The target is a DUF7344 domain-containing protein from Salinigranum.

Target sequence: MSSNAPPSHTPLPTAETGLTPGELFGVLTERQRRRVLHALHGRDGATDCESLAATITDDDESERRTAVELHHLVLPRLDQADLVRLSDGGGVTLTDGGRSVTEWLESVAPR

Starting binder, a 76-residue minibinder: PPTLKELLKKAENAKTEEEYLNAKNELMRYVIEKLDSEDYEEDPDDPDGGFSGIIARMSRYLMKSDKKAYLFKKRQ

The predicted pose of the binder on its target:
Amino acid sequence: MSSNAPPSHTPLPTAETGLTPGELFGVLTERQRRRVLHALHGRDGATDCESLAATITDDDESERRTAVELHHLVLPRLDQADLVRLSDGGGVTLTDGGRSVTEWLESVAPR
Amino acid sequence: PPTLKELLKKAENAKTEEEYLNAKNELMRYVIEKLDSEDYEEDPDDPDGGFSGIIARMSRYLMKSDKKAYLFKKRQ
């Protein structure tokens, strides 16, 4: 017999995103996607790809490679899941769904 | 702390949507926490890789449980 105790953790944001647990898992298994979401959560305005790369890497060679990966792989995947919004000027912001996912992530793996 | 096997069994035995989503939440937390602690690049062709084996089992389980979840939602 299970109790009716509230969940011990922040609930999965399935309603907020329209994503199933499996879809959320698929997005969140990749480390750079998690790091981008964390980095965007700490900002109130649009952030460009180069600034994100600088935030999530420690050295210039890795930063340049990361910026390429963010631009061509990481950000498009997050956009596909409607967790970020990409503007024509190259700015990146969290959507409401992206904010909900990132709040869930922070409850699991704080930066 | 619960093992992966115990968490999977809890999700398998869920009777309500609330129990199902709570069990999935625990599973995903376990795996994401492991992914962050291992800093591990997965090789999908490595059937005996410990961490890639965990990811493969979780991915398959979550996809199977998504089928089960459609019965609770009706409107997805």

Every structure and outcome here is a computed prediction, with no experiment behind it.

Our first candidate changes the binder's Lys24 to Pro, Asp66 to Ile, Lys73 to Phe and Gln76 to Tyr. Following these changes, predicted binding is reduced. Asp66, in helix 3, hydrogen-bonds to the target's Thr20 and the backbone of Gly22, which isoleucine's side chain cannot do. Proline probably strains helix 2, and the pose shifts, taking binder Met28 off target Leu12 and Pro21. The starting design remains the incumbent, our best so far.

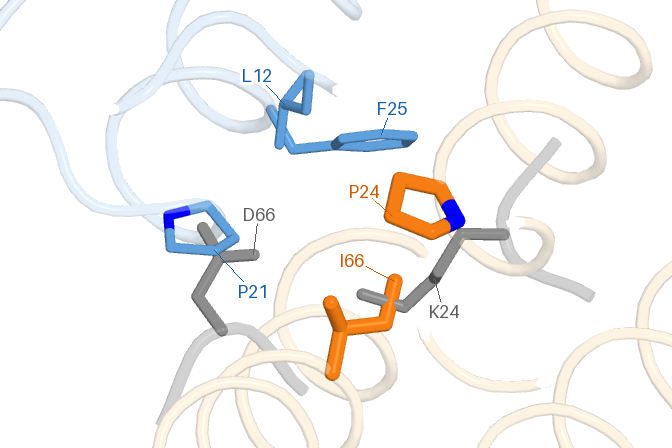
Asp66 to Ile and Lys24 to Pro near target Leu12, Pro21 and Phe25, with the old binder laid onto the new pose, old side chains gray, new ones orange and target residues blue. The close-ups each come from a single predicted structure, whose polar contacts are dashed; the text goes by what most predictions agree on, which may be fewer bonds.

Next we take Lys24 to Ile, Lys34 to Arg, Ser52 to Glu and Asp66 to Glu. Predicted binding after these changes is about the same. Ile24 touches target Leu12 as well as Pro21, while Glu66 keeps the hydrogen bond to target Thr20 but misses Gly22. The other two make no steady contact, and the incumbent stays.

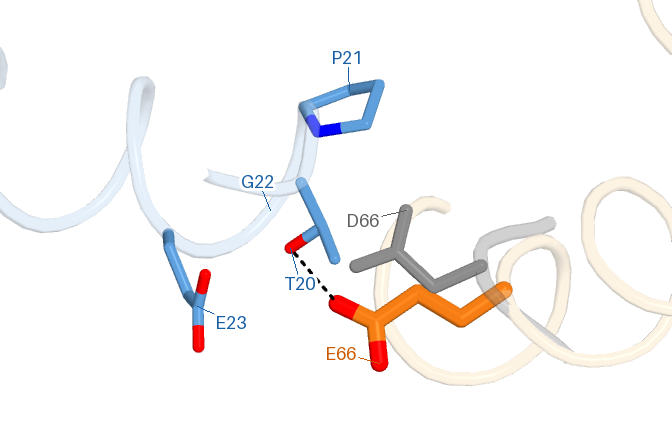
Asp66 to Glu beside target Thr20, Pro21, Gly22 and Glu23.

Now consider Tyr20 to Leu, Met28 to Ile, Asp36 to Glu and Asp66 to Glu. Carrying these, the binder is predicted to bind better than the incumbent. Ile28 keeps methionine's hydrophobic contacts with target Leu12, Pro21 and Phe25, though not Leu24 or Trp104. The longer Glu36 retains the salt bridge to target Arg34 and also reaches His38, Leu105 and Ala109. Glu66 holds both Thr20 and Gly22 on the target, and Leu20 has no steady partner. The added reach at 36 may help, but no change is isolated. All four go forward in the new incumbent.

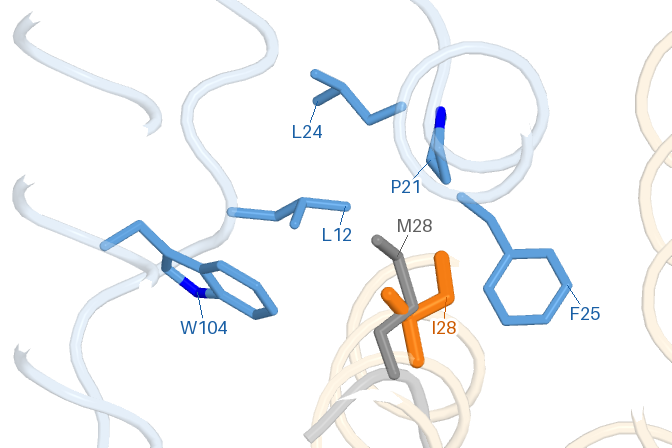
Met28 to Ile among target Leu12, Pro21, Leu24, Phe25 and Trp104.

We turn to Asn25 to Gly, Arg29 to Met, Ile32 to Gly and Leu35 to Tyr. For this variant, predicted affinity falls sharply, and no reliable complex emerges. In the incumbent, Ile32 lies against target Phe25, Leu28, Thr29 and Trp104, and Arg29 hydrogen-bonds to target His9 and the Ser107 backbone. Removing those interactions while putting two flexible glycines into helix 2 is probably too much.

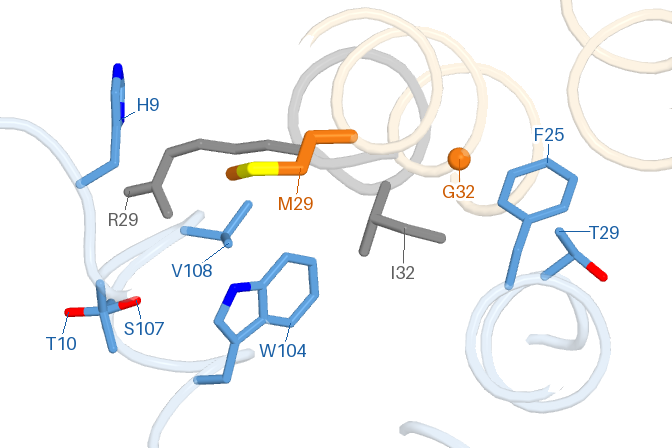
Arg29 to Met and Ile32 to Gly, laid onto the earlier pose near target His9, Phe25, Trp104 and Ser107.

Take instead Glu36 to Asp, Asp46 to Glu, Met63 to Lys and Glu66 to Asp. Judged against the incumbent, these confer no real change in predicted binding. Asp36 lets go of target His38 and Leu105 but keeps the Arg34 salt bridge, and Asp66 bonds just as glutamate does. Positions 46 and 63 have no steady partners. Either acid seems workable at 36 and 66, and we keep the incumbent.

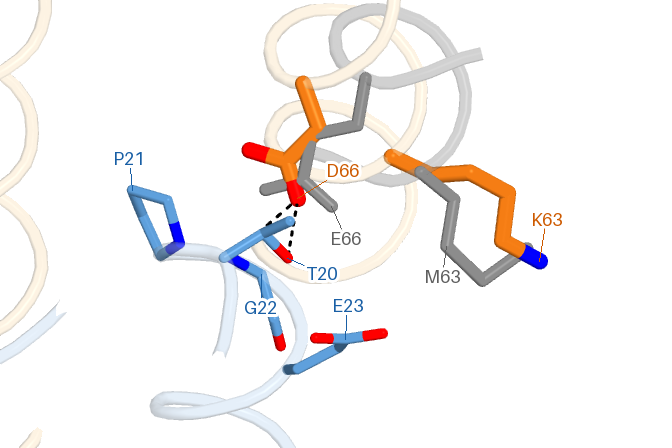
Glu66 to Asp and Met63 to Lys, with target Thr20 through Glu23.

Another candidate combines Lys24 to Ile, Met58 to Leu, Met63 to Lys and Glu66 to Asp. It is predicted to bind less avidly than the incumbent. Yet Ile24 still meets target Pro21, Leu58 still meets Phe25, and Asp66 keeps its hydrogen bonds. Only binder Ile32's contact with target Thr29 disappears, as it also does in the previous candidate, so the contacts leave this decline unexplained.

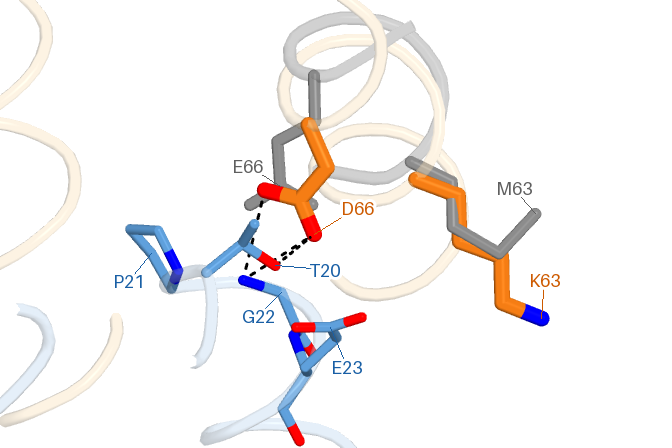
Glu66 to Asp and Met63 to Lys near target Thr20, Pro21, Gly22 and Glu23.

Here we change Arg29 to Tyr, Ile32 to Tyr, Glu38 to Lys and Leu62 to Met. Following this, predicted binding is greatly reduced, with no trustworthy pose. The tyrosines replace residues that both rest on target Trp104, and their rings may crowd it. Lys38 also puts a positive charge where glutamate pairs with target Arg31.

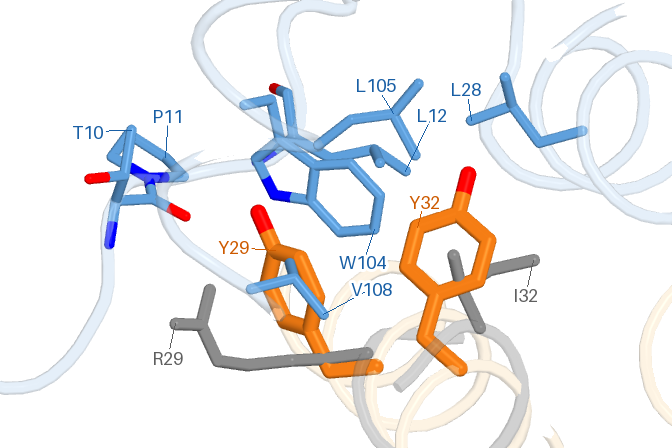
Ile32 to Tyr and Arg29 to Tyr, laid onto the earlier pose near target Leu12, Leu28, Trp104 and Val108.

Then come Asn25 to Asp, Ile55 to Thr, Ser59 to Arg and Glu66 to Asp. Binding after these is predicted to be weaker. Asp25 gains a hydrogen bond to the target's Leu12 backbone, Arg59 gains one to target Thr29, and Thr55 keeps isoleucine's contacts. But binder Ile28 leaves target Leu12, and Ile32 leaves Thr29. A charge beside hydrophobic Leu12 may cost more than the new bonds return.

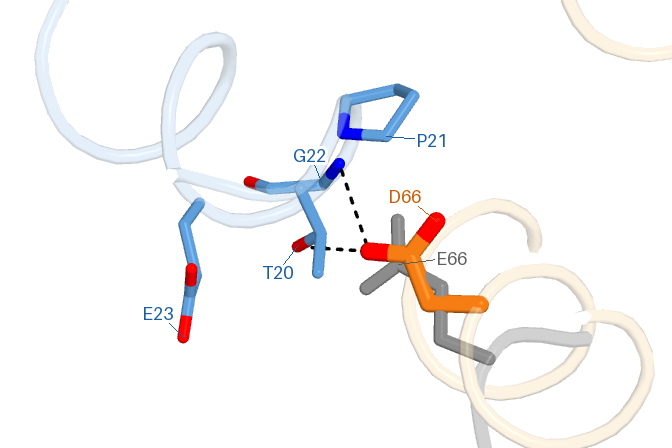
Glu66 to Asp next to target Thr20, Pro21, Gly22 and Glu23.

Now we try Glu33 to Gly, Asp45 to Glu, Met58 to Leu and Leu71 to Lys. Carrying these, the binder is expected to bind far worse than the incumbent, and the model cannot place it reliably. Glu33 touches target Val108 and Met58 touches Phe25, while the other two have no steady partner. Leu58 has already appeared in an intact interface, so I suspect the fold: glycine may loosen helix 2, and lysine may disturb packing in helix 3.

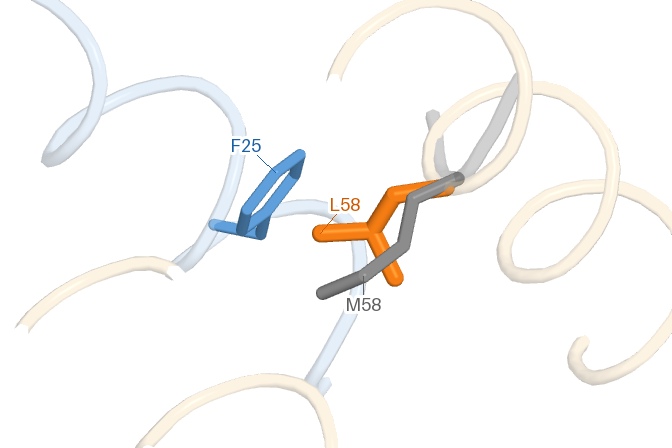
Met58 to Leu beside target Phe25, laid onto the earlier pose.

The next candidate has Leu4 to Phe, Ile55 to Thr, Met58 to Leu and Ser59 to Arg. Its predicted affinity rises relative to the incumbent. Thr55 and Leu58 stay on target Phe25, while Arg59 trades serine's contact with that ring for a hydrogen bond to target Thr29. Phe4, in helix 1, has no steady target contact. Binder Asn25 also recovers the starting design's hydrogen bonds to target Trp104 and the Thr10 backbone, although Glu36 loses target His38. The three helix 3 changes have each appeared in candidates predicted to be weaker, so their setting seems to matter. All four join the new incumbent.

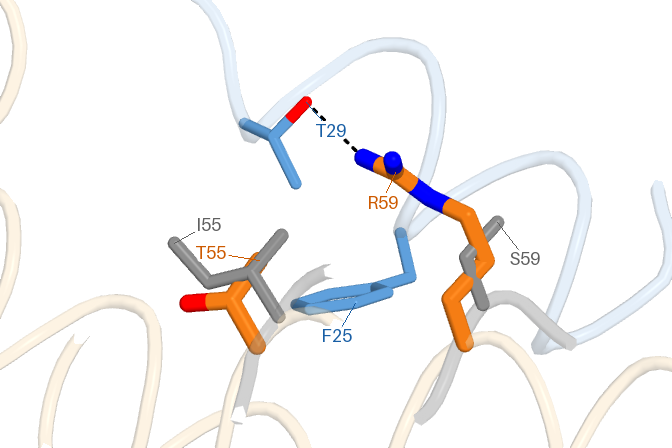
Ile55 to Thr and Ser59 to Arg against target Phe25 and Thr29.

From there we change Arg29 to Phe, Leu35 to Glu, Glu36 to Gln and Arg59 to Leu. Judged against the incumbent, these confer greatly diminished predicted binding, without a dependable pose. The new side chains cannot reproduce Arg29's hydrogen bonds to target His9 and Ser107, Glu36's salt bridge to target Arg34, or Arg59's bond to target Thr29. Their combined loss is a plausible cause.

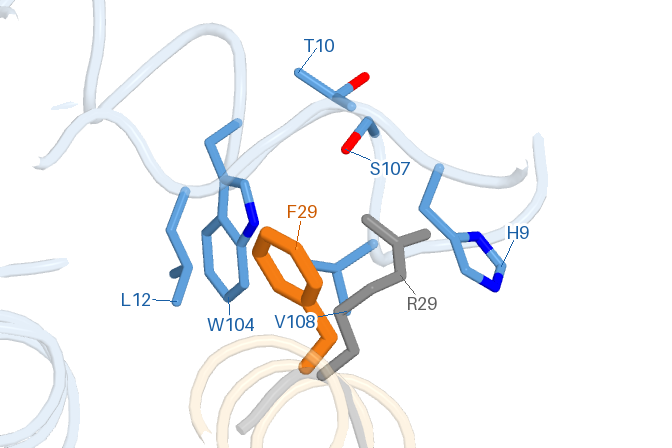
Arg29 to Phe, laid onto the earlier pose near target His9, Trp104, Ser107 and Val108.

Consider Ile28 to Tyr, Leu35 to Lys, Leu58 to Val and Arg59 to Tyr. This variant is predicted to bind far less avidly, and its placement is uncertain. Ile28 sits among target Leu12, Pro21, Phe25 and Trp104, where tyrosine may not fit. Valine shortens the side chain facing target Phe25, and Lys35 brings positive charge near the target's arginines.

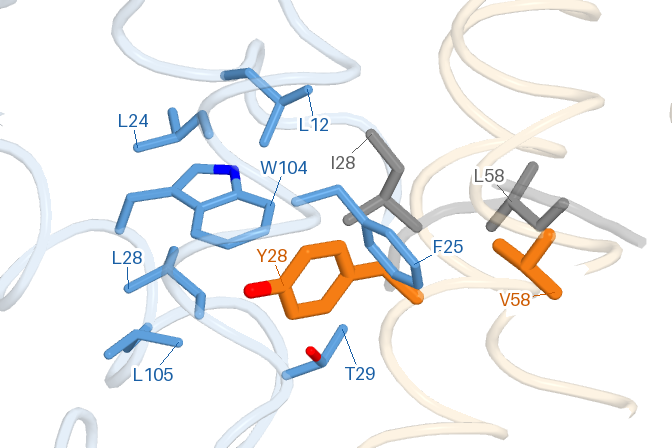
Ile28 to Tyr and Leu58 to Val near target Leu12, Phe25, Leu28 and Trp104.

We move on to Lys24 to Ile, Glu36 to Asp, Leu58 to Met and Met63 to Lys. Following these changes, predicted binding is reduced. Ile24 and Met58 keep their partners, and Asp36 keeps the salt bridge to target Arg34 but no longer rests against it. Binder Glu66 loses its bond to target Gly22. These modest losses explain little, though both candidates pairing Ile24 with Lys63 fare worse.

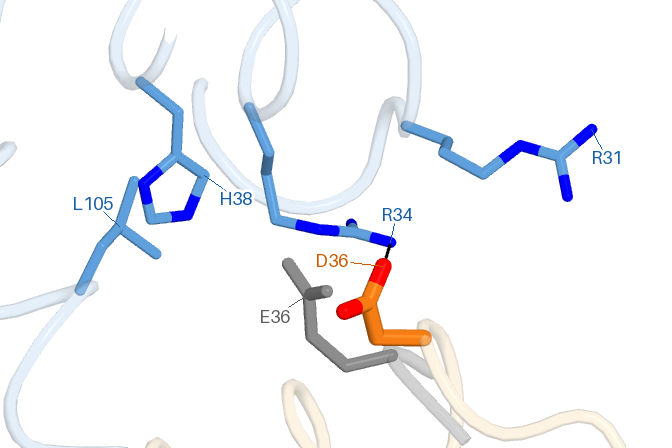
Glu36 to Asp near target Arg31, Arg34, His38 and Leu105.

Next are Glu26 to Tyr, Ile28 to Val, Glu36 to Val and Glu66 to Gln. Predicted binding afterwards is much weaker. The smaller Val28 no longer reaches target Pro21 or Trp104. Val36 touches target Arg34 but cannot pair with its charge, and Gln66 touches target Thr20 without either of glutamate's hydrogen bonds. Tyr26 finds no steady partner, and binder Asn25 loses its bonds. Both the hydrophobic center and the polar edges appear to suffer.

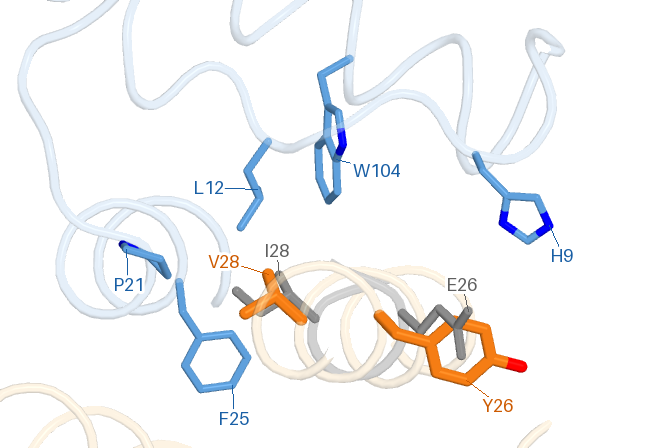
Ile28 to Val and Glu26 to Tyr, with target His9, Leu12, Pro21, Phe25 and Trp104.

Now take Arg29 to Leu, Thr55 to Phe, Leu62 to Asn and Glu66 to Ser. Carrying these, the binder is predicted to bind far worse, with no convincing complex. Leu62 covers target Pro21, Gly22 and Phe25, a surface that polar asparagine probably suits poorly. Phe55 may crowd that same target ring, Ser66 may fall short of target Thr20, and Leu29 cannot make arginine's hydrogen bonds.

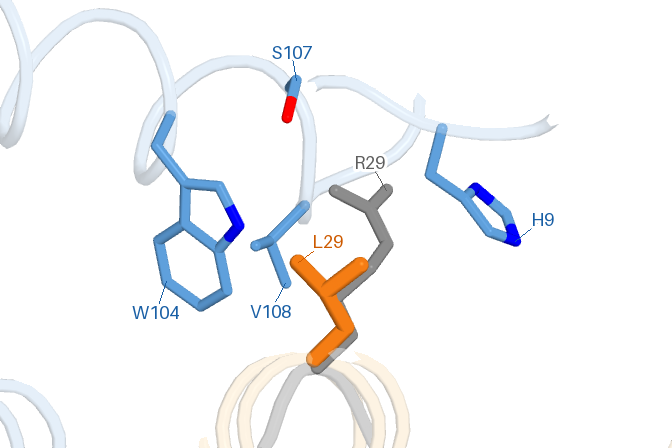
Arg29 to Leu, laid onto the earlier pose beside target His9, Trp104, Ser107 and Val108.

Another candidate brings Glu26 to Thr, Val31 to Ser, Arg59 to Lys and Leu62 to Ile. Its predicted affinity falls steeply. Lys59 misses the hydrogen bond to target Thr29, Ile62 loses target Pro21, and Ser31 sets a polar hydroxyl against target Phe25. Binder Asn25 and Ile28 both disengage from target Trp104. Even conservative changes, taken together, seem able to unsettle the fit.

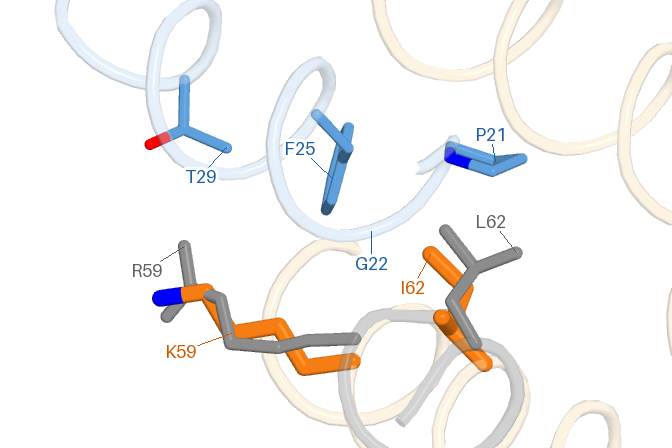
Leu62 to Ile and Arg59 to Lys near target Pro21, Gly22, Phe25 and Thr29.

Here we have Glu26 to Leu, Val31 to Phe, Asp39 to Glu and Leu58 to Met. Judged against the incumbent, these confer much poorer predicted binding. Phe31 and Met58 still touch target Phe25. Glu39, in the loop, drops the salt bridge to target Arg31, although binder Glu38 picks one up. Again binder Asn25 and Ile28 lose target Trp104, perhaps because the bulky Phe31 nudges helix 2.

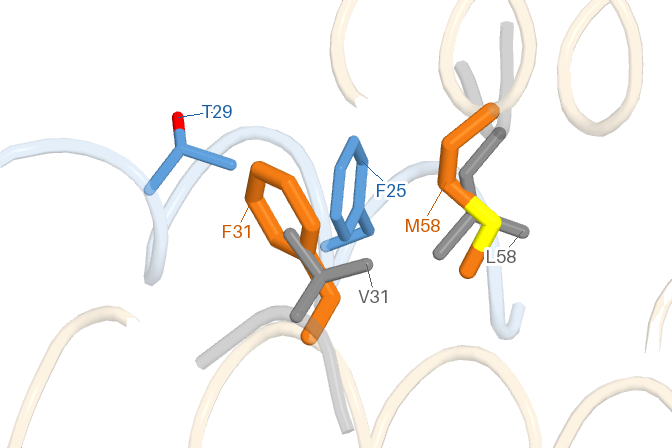
Val31 to Phe and Leu58 to Met beside target Phe25 and Thr29.

Then we try Glu26 to Leu, Arg29 to Ser, Ile32 to Val and Leu35 to Asp. This variant is expected to bind about as well as the incumbent. Ser29 keeps only target Val108, and Val32 leaves the hydrophobic patch for target Arg34. Asp35, however, forms salt bridges with target Arg31 and Arg34, and binder Glu38 pairs with Arg31 too. The added charge pairing may offset the losses, so Arg29 is apparently not indispensable. The incumbent stays.

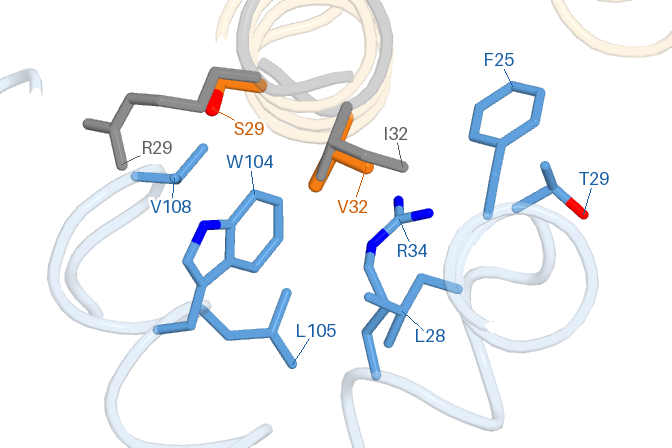
Ile32 to Val and Arg29 to Ser, with target Phe25, Leu28, Arg34, Trp104 and Val108.

We also change Leu21 to Ile, Leu35 to Gln, Asp39 to Glu and Glu66 to Asp. Following these, predicted binding is essentially unaltered. Gln35 replaces leucine's packing with hydrogen bonds to target Thr29 and Arg34, perhaps compensating as Glu39 loses target Arg31. Ile21 only grazes the target, as leucine does, and Asp66 keeps its bonds. Nothing is carried forward.

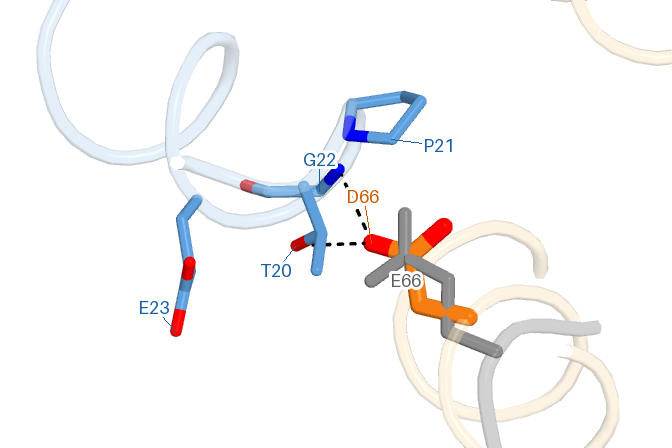
Glu66 to Asp alongside target Thr20, Pro21, Gly22 and Glu23.

Our best design therefore combines Tyr20 to Leu, Met28 to Ile, Asp36 to Glu and Asp66 to Glu with Leu4 to Phe, Ile55 to Thr, Met58 to Leu and Ser59 to Arg. It is predicted to bind far better than the starting design, with a confidently modelled interface.

Final sequence: PPTFKELLKKAENAKTEEELLNAKNELIRYVIEKLESEDYEEDPDDPDGGFSGITARLRRYLMKSEKKAYLFKKRQ

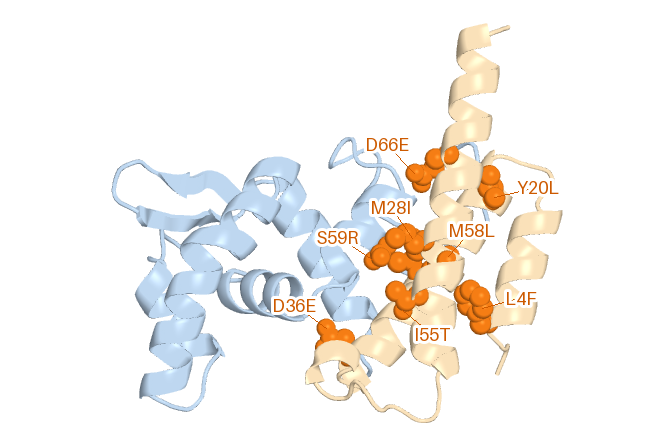
The whole final complex, with the target pale blue, the binder pale orange and side chains that differ from the start as orange spheres.

So what does this target want? With changes always arriving in groups, the lessons are inferences. The predictions favor medium-sized aliphatic side chains at the center: binder Ile28, Val31, Ile32, Leu58 and Leu62, joined by Thr55, surround target Phe25, and the two isoleucines also reach Trp104.

Around that center, they favor matched polar partners. Binder Asn25 bonds to target Thr10 and Trp104, Arg29 to His9 and Ser107, and Arg59 to Thr29. Position 66 suits either acid, facing target Thr20 and Gly22. Acids at 36 and 39 meet target Arg34 and Arg31, and position 35 can take leucine, glutamine or aspartate in the right company.

The predictions disfavor glycine or proline in helix 2, aromatic rings at 28, 29, 31, 32 or 55, small or polar replacements at 28, 31 or 62, positive charge near the target's arginines, and removing the acid at 36 or 66.